The surface our binder covers is a broad, largely hydrophobic face of beta sheet, with a strand along one side that is open to backbone pairing and a helical stretch on the other. It belongs to a class I SAM-dependent methyltransferase from an unclassified Paenibacillus, and the sequence may be just one domain of that protein. All the structures and binding effects I describe are computed predictions, and none comes from an experiment.

Here is the target: MASLLRMTFDEAVGTFEDNSIDLLHIDGLHTYEAIKHDYECWLPKLADNSVVLFHDITVRMDDFGVYQLWEELQEIHPAAQFEHSHGLGILMPKGCTTIISHMLSKWDEIKPLYV

And here is our starting design, a minibinder of 76 residues: MLEELEKLILEKLELVRKKYPNAKASFPFFNKKGNPVFVPLMEEKGEEYISVFEVFPDGRIIEFILSSDIDIIRFN

Co-folded model of the target and the binder:
């Protein structure tokens, strides 16, 4: 099971070796600046072919800013998304394997199989 | 062949859906052990959360429930 980190954000990041994390989930209920800071701090800790999940990418209320960061990142990295509920963004900032790249190239066609 | 891997992914997704019918909108990949992994939005009693399912060659399914502002997995 993924562990719950109860330390400060900076303390938690410091406990991980670079290139060691295979999946990272970031909850989207924060400002753009806060989520961007979190993402940038964790980025060096991500392994090759790792997956980053952004929840709540469809939320546009108050000062929540995950959708803004998501819009920027999906333009420059392999990515997929689901719009249902509050939305889920799937980002591969350190690249992806050949099978995943192939699936992404036809994602609009095959996405319904995975909904 | 990539088409064969795609078929395998869908077969394993069906195993997850049978055991966890509340798993919606799942993205697939393979971890470094070669096991299929699925990342669905889970729906239960009007609440939504994310799970990560790893499917093993013998058919076992392990679930990691993502419940924090930040969650981390290593697929050793």
């Amino acid at each position: 099971m993924a562990s719950l980190l109860r330390m400060t954000f900076d303390e938690a990041v410091g406990t991980f070796e670079d290139n060691s994390i295979d999946l990272l989930h970031i909850d989207g209920l924060h400002t753009y600046e806060a989520i961007k800071h979190d993402y940038e701090c964790w980025l060096p800790k991500l392994a090759d072919n790792s997956v980053v999940l952004f929840h709540d990418i469809t939320v546009r209320m108050d000062d929540f800013g995950v959708y803004q960061l998501w819009e920027e990142l999906q333009e420059i990295h392999p990515a997929a998304q689901f719009e249902h509920s509050h939305g889920l963004g799937i980002l591969m900032p350190k690249g992806c394997t050949t099978i995943i790249s192939h699936m992404l190239s036809k994602w609009d066609e095959i996405k319904p199989l995975y909904v | 062949m990539l088409e064969e891997l795609e078929k395998l992914i869908l077969e394993k997704l069906e195993l997850v859906r049978k055991k966890y019918p509340n798993a919606k909108a799942s993205f697939p990949f393979f971890n470094k052990k070669g096991n299929p992994v699925f990342v669905p939005l889970m729906e239960e009693k009007g609440e939504e959360y994310i799970s990560v399912f790893e499917v093993f060659p013998d058919g076992r399914i392990i679930e990691f429930i993502l419940s924090s502002d930040i969650d981390i997995i290593r697929f050793n």

Each variant is built on the running best and compared with it, and its mutations carry forward only if it is predicted to bind better.

We begin with L5M and D71V. Binder L5, in the first helix, rests on target I99. Binder D71, in the sixth strand, pairs its backbone with target H25, and its side chain also touches and hydrogen-bonds to that histidine. This variant is predicted to bind worse. M5 still reaches I99, while V71 meets target L4 but holds H25 only through the backbone. The lost polar contact is a plausible cause, though we cannot separate the mutations.

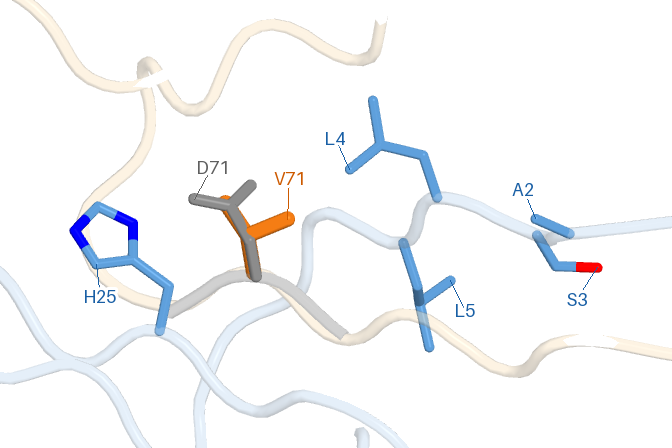
Binder mutation D71V is shown near target L4 and H25, with the old side chain gray, the new one orange and target residues blue. Dashes in these pictures mark polar contacts in a single prediction; the text goes by what most predictions agree on, which may be fewer bonds.

Next come D71L, at the same position facing target H25, and R74K, in the binder's tail, where the arginine lies against target F16. The prediction is for worse binding. L71 touches target L4 and gives up the side-chain bond to H25. K74 keeps F16 and adds target S20 and a backbone bond to S3. I suspect that hydrophobic contact is a poor substitute for what aspartate offers the histidine.

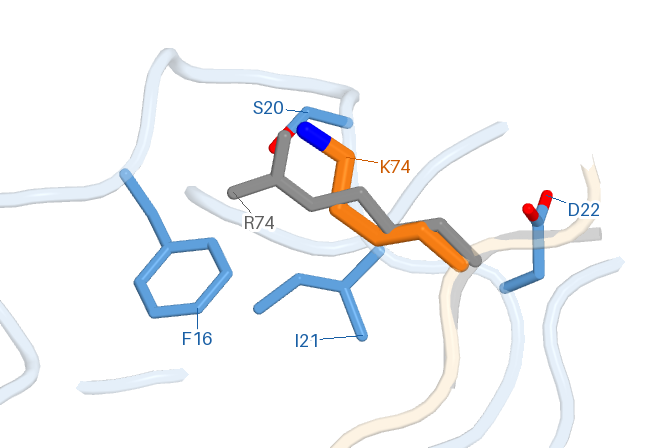
Binder mutation R74K is shown with target F16, S20, I21 and D22.

Now take L5Q with S67I. Binder L5 leans on target I99, and S67, in a binder loop, has no lasting partner on the target. Predicted binding stays about the same. The glutamine still covers I99, and the isoleucine finds target R6. Position 5 seems able to accept a polar tip, perhaps because the carbons behind it do the packing.

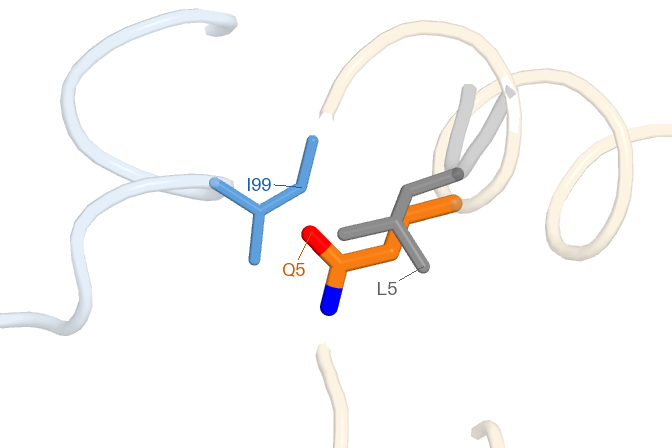
Binder mutation L5Q appears beside target I99.

What about L10F with L66M? L10, on the binder's helix, contacts target L113 and Y114, and the loop residue L66 sits against target H25. The pair is predicted to bind about as well as the running best. Both replacements keep the same partners, so these sites probably have some latitude in hydrophobic shape.

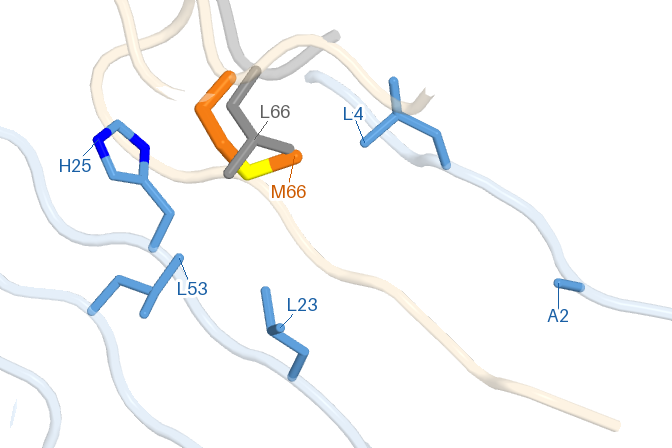
Binder mutation L66M is drawn among target L23, H25 and L53.

We turn to F27V. From a binder loop, F27 reaches into a pocket between the target's sheet and helix, lined by A80, I90, M92, I100, L104 and W107. With valine, the design is predicted to bind worse. V27 touches only target F82 and I90. This is a lone mutation, and the likely explanation is that valine is too short to fill the space the ring occupies.

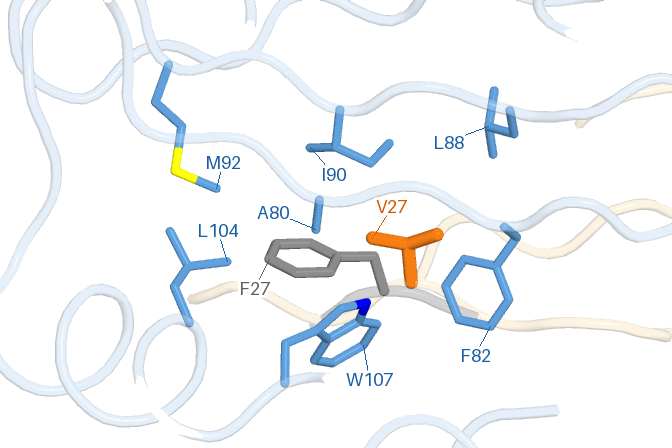
Binder mutation F27V is shown with target A80, F82, I90, M92, L104 and W107.

Consider F29L together with I70A. F29, in the binder's first strand, nestles against target L23, V51 and I100, while I70, in the sixth, meets target F9 and W42. This variant is predicted to bind far worse. L29 retains only V51, and A70 only target F9. The backbone bond from binder D69 to target D27 also disappears. Thinning two hydrophobic patches at once probably explains the large drop, but I cannot divide it between them.

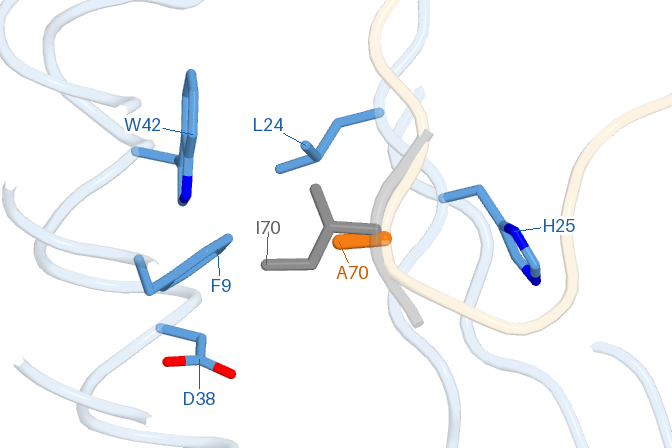
Binder mutation I70A appears with target F9, L24, D38 and W42.

Along that sixth strand we have I73G. Binder I73 pairs its backbone with target D22 and L23 and lays its side chain on L23. Worse binding is predicted. Glycine preserves the backbone bonds, but the packing is gone, and binder F29 loses touch with L23 too. Strand pairing alone seems insufficient here, and glycine's flexibility may add to the cost.

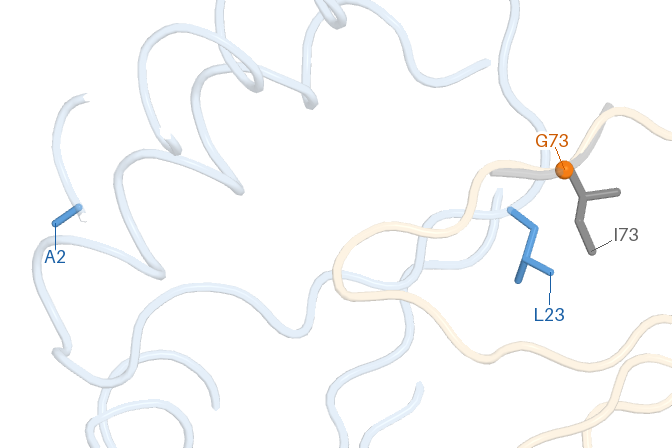
Binder mutation I73G is drawn next to target A2 and L23.

Back on the binder's helix, the mutation is I9F, where the isoleucine touches target Y114. This design is predicted to bind better. The phenylalanine keeps Y114 and extends to target I100 and M103, although binder F27 gives up I100 and binder P28 gives up M103. The larger ring likely bridges these hydrophobic side chains in a way isoleucine cannot. I9F now becomes part of the running best.

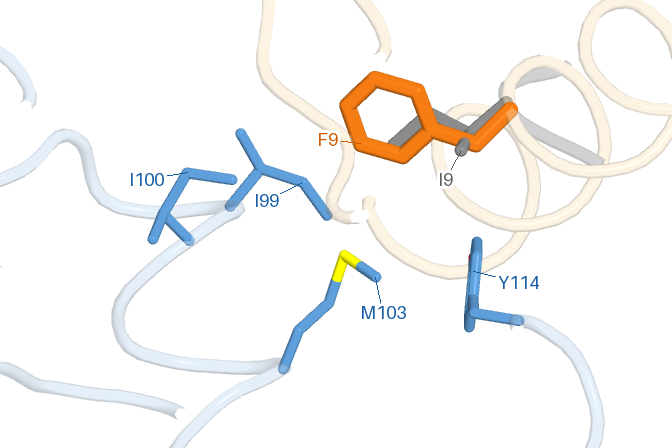
Binder mutation I9F is shown among target I99, I100, M103 and Y114.

On that background come I50A and I70M. I50, in the binder's fourth strand, lies on target H55 and L88, and binder I70 rests against target W42. The combination is predicted to bind worse. M70 keeps W42 and adds target F9 and L24, but A50 makes no stable contact, and nearby binder E48 lets go of H55. My inference is that the loss around H55 outweighs anything the methionine brings.

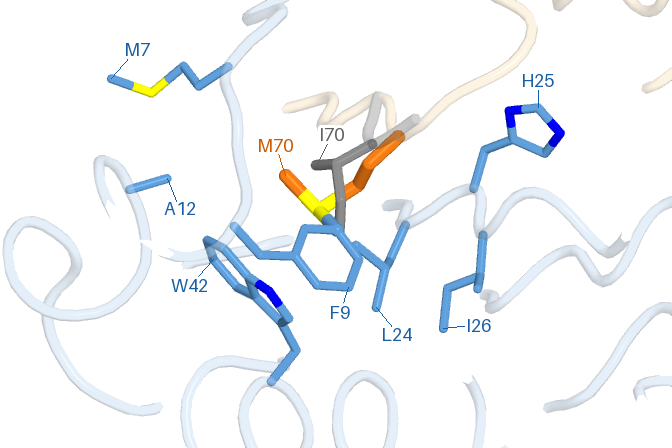
Binder mutation I70M appears among target F9, L24, I26 and W42.

Our next pair is R17F and F75N. From the binder's helix, R17 hydrogen-bonds to the backbone of target Y114 and V115. In the binder's tail, F75 covers target D22 and bonds to it through its own backbone. Here the prediction is for far worse binding. F17 touches V115, but its ring cannot donate those hydrogen bonds, and N75 keeps only the backbone bond to D22. Either loss could be responsible, or both.

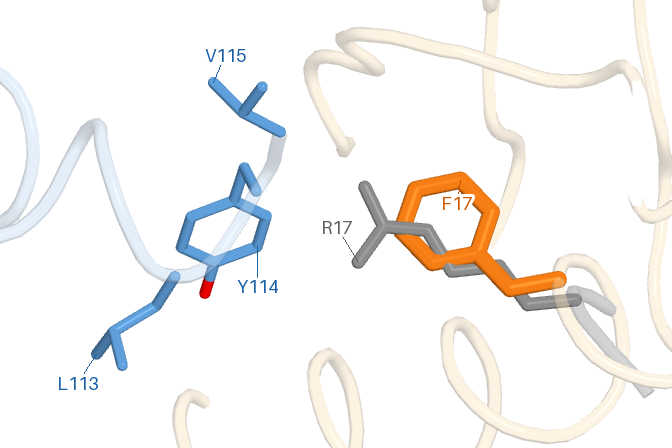
Binder mutation R17F is drawn with target L113, Y114 and V115.

Now we see R74K by itself. In the running best, this binder arginine touches target F16 and S20 and shares a backbone bond with target S3. Predicted binding is essentially unchanged. Lysine loses S20 but keeps the rest, presumably because its long stem packs much like arginine's. That points toward D71L as the costly half of the earlier pair, although the background has since changed.

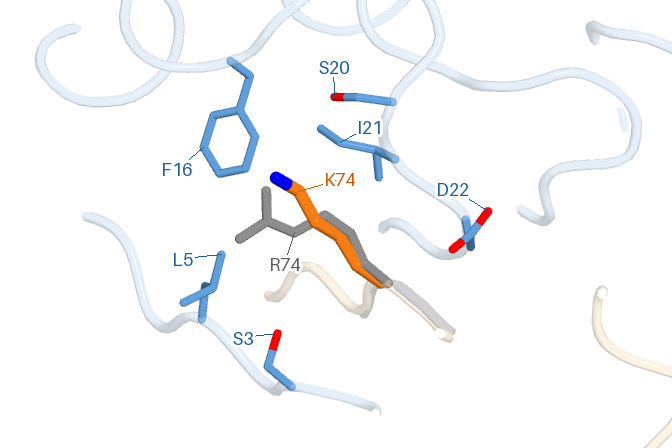
Binder mutation R74K is shown near target S3, F16 and S20.

Then we have D71S with I73F, both in the binder's pairing strand, where the aspartate's side chain engages target H25 and the isoleucine's covers target L23. Together they are predicted to bind worse. Their backbone bonds survive, and F73 still lies on L23, but S71 loses the side-chain interactions with H25. Serine may be too short to stand in for aspartate, though the bulky ring could also contribute.

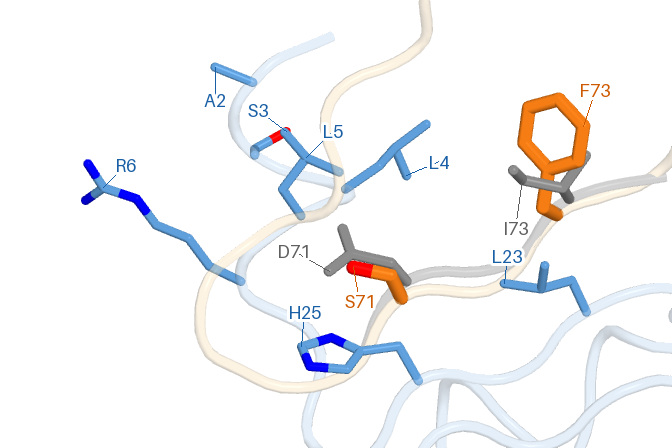
Binder mutations I73F and D71S appear with target L4, L23 and H25.

Just before that strand sits D69E. Binder D69 makes a backbone bond with target D27, which brings their negative charges close. The variant is predicted to bind much as before. E69 keeps the bond and no longer crowds that charge, while binder E48 loses some contact with target H55 and H86. Perhaps the repulsion costs little, or its relief is offset elsewhere.

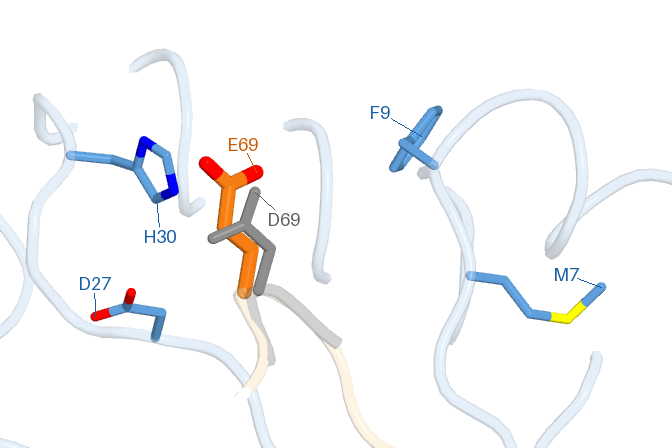
Binder mutation D69E is drawn beside target D27 and H30.

Take F64H with I73V. F64, in the binder's fifth strand, touches target A2 and L4, and binder I73 sits on target L23. We see no real change in predicted binding. H64 has no settled contact, whereas V73 maintains both the strand pairing and the packing on L23. So the ring at 64 looks dispensable, and valine, unlike glycine, appears to provide enough side chain at 73.

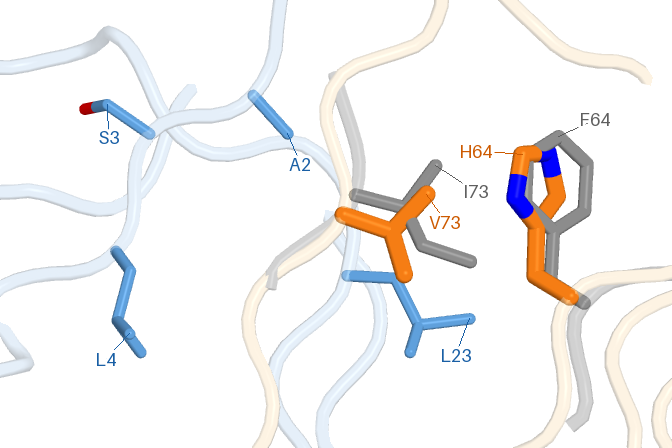
Binder mutations I73V and F64H are shown with target A2, L4 and L23.

Next is S26L, in the binder loop carrying F27. The serine is joined to target Y114 backbone to backbone. With leucine, the design is predicted to bind about equally well. The bond remains and the new side chain finds no partner of its own, which suggests that this position works mainly through its main chain.

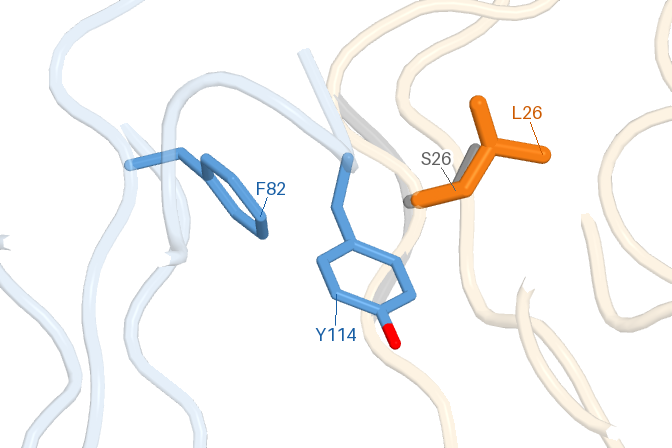
Binder mutation S26L appears near target F82 and Y114.

Now consider K24S and V39T, both in binder loops. K24 only grazes target H84 and Y114, and V39 rests on target L53. The prediction is for better binding, so both join I9F in the running best. S24 brushes H84 and V115, and T39 stays on L53. Elsewhere, binder D69 gains a hydrogen bond to target H30, while binder E48 sheds some contact. These small shifts do not clearly explain the gain, and neither mutation can claim it alone.

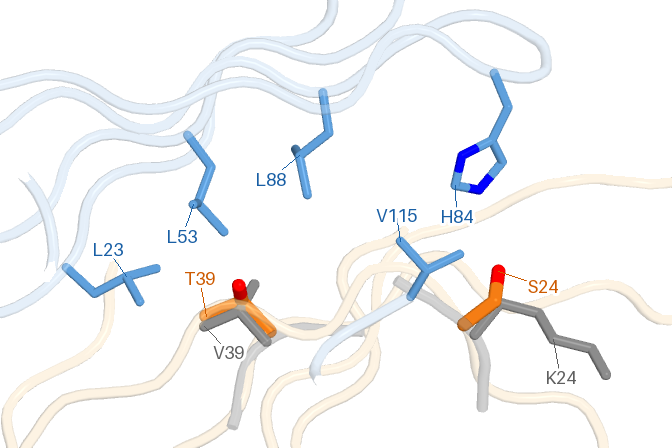
Binder mutations V39T and K24S are drawn with target L53, H84, L88 and V115.

We return to the binder's serine 26 with S26Y, at the backbone link to target Y114. Predicted binding holds about level. The tyrosine keeps that link and settles against target Y114 and V115, while binder D69 loses its bond to target H30. The added packing may be worth little, which again fits a role played chiefly by the backbone.

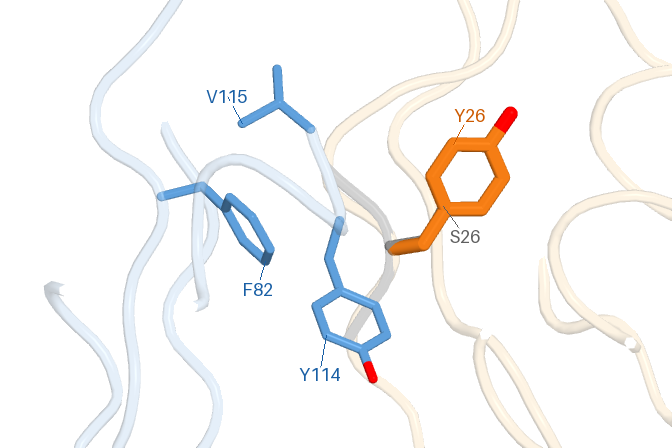
Binder mutation S26Y is shown with target F82, Y114 and V115.

Then D69E and R74K arrive together. Binder D69 now bonds to target H30 as well as to the backbone of D27, and binder R74 touches target F16 and S20. This variant is predicted to bind about the same as the running best. E69 keeps the backbone bond, avoids the close like charge and trades the H30 hydrogen bond for packing. K74 keeps its partners. As they do separately, these charge-preserving mutations seem to retain what matters.

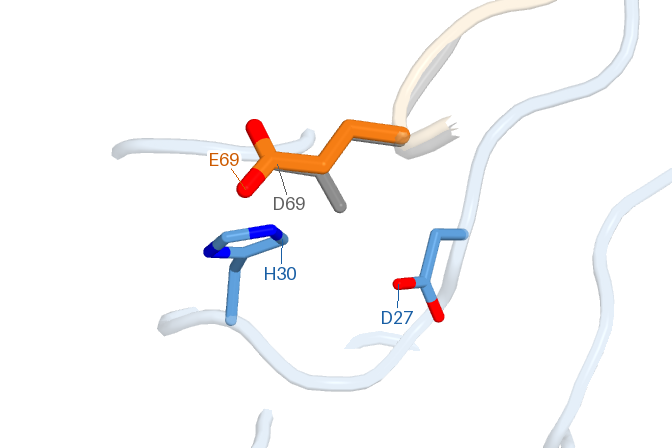
Binder mutation D69E appears alongside target D27 and H30.

The best design overall therefore carries I9F, K24S and V39T. It is predicted to bind better than the starting design, and its interface is modelled with confidence.

Here is its sequence: MLEELEKLFLEKLELVRKKYPNASASFPFFNKKGNPVFTPLMEEKGEEYISVFEVFPDGRIIEFILSSDIDIIRFN

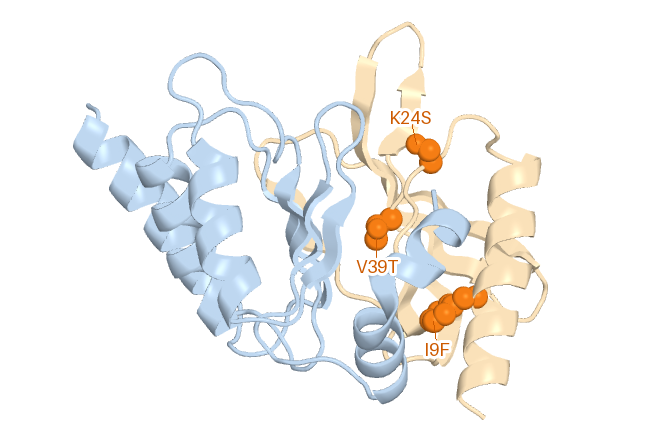
The whole final complex is shown with the target pale blue, the binder pale orange and the side chains that differ from the start as orange spheres.

So what does this target want from a binder? The predictions favor large hydrophobic side chains against its helical stretch and the adjoining pocket. The clearest cases are phenylalanine at binder position 9, spanning target I100, M103 and Y114, and phenylalanine at 27, between sheet and helix. Paired mutations suggest keeping hydrophobic bulk at binder positions 29, 50 and 70 as well.

They also favor a binder strand paired along target D22 to H25, with isoleucine or valine at 73 to cover target L23 and, probably, aspartate at 71 to engage H25. Binder R17, which bonds to the target's backbone, and F75, over target D22, are best retained, since replacing them together carries a large predicted cost. Serine at 24 and threonine at 39 are favored as a pair, for reasons that remain unclear.

Binder positions 26, 69 and 74 accept the substitutions we have seen, with no predicted gain. What the predictions tell us to avoid is hollowing out the hydrophobic contacts, putting glycine in the pairing strand, and exchanging a hydrogen-bonding side chain at 17 or 71 for one that cannot make the same bond.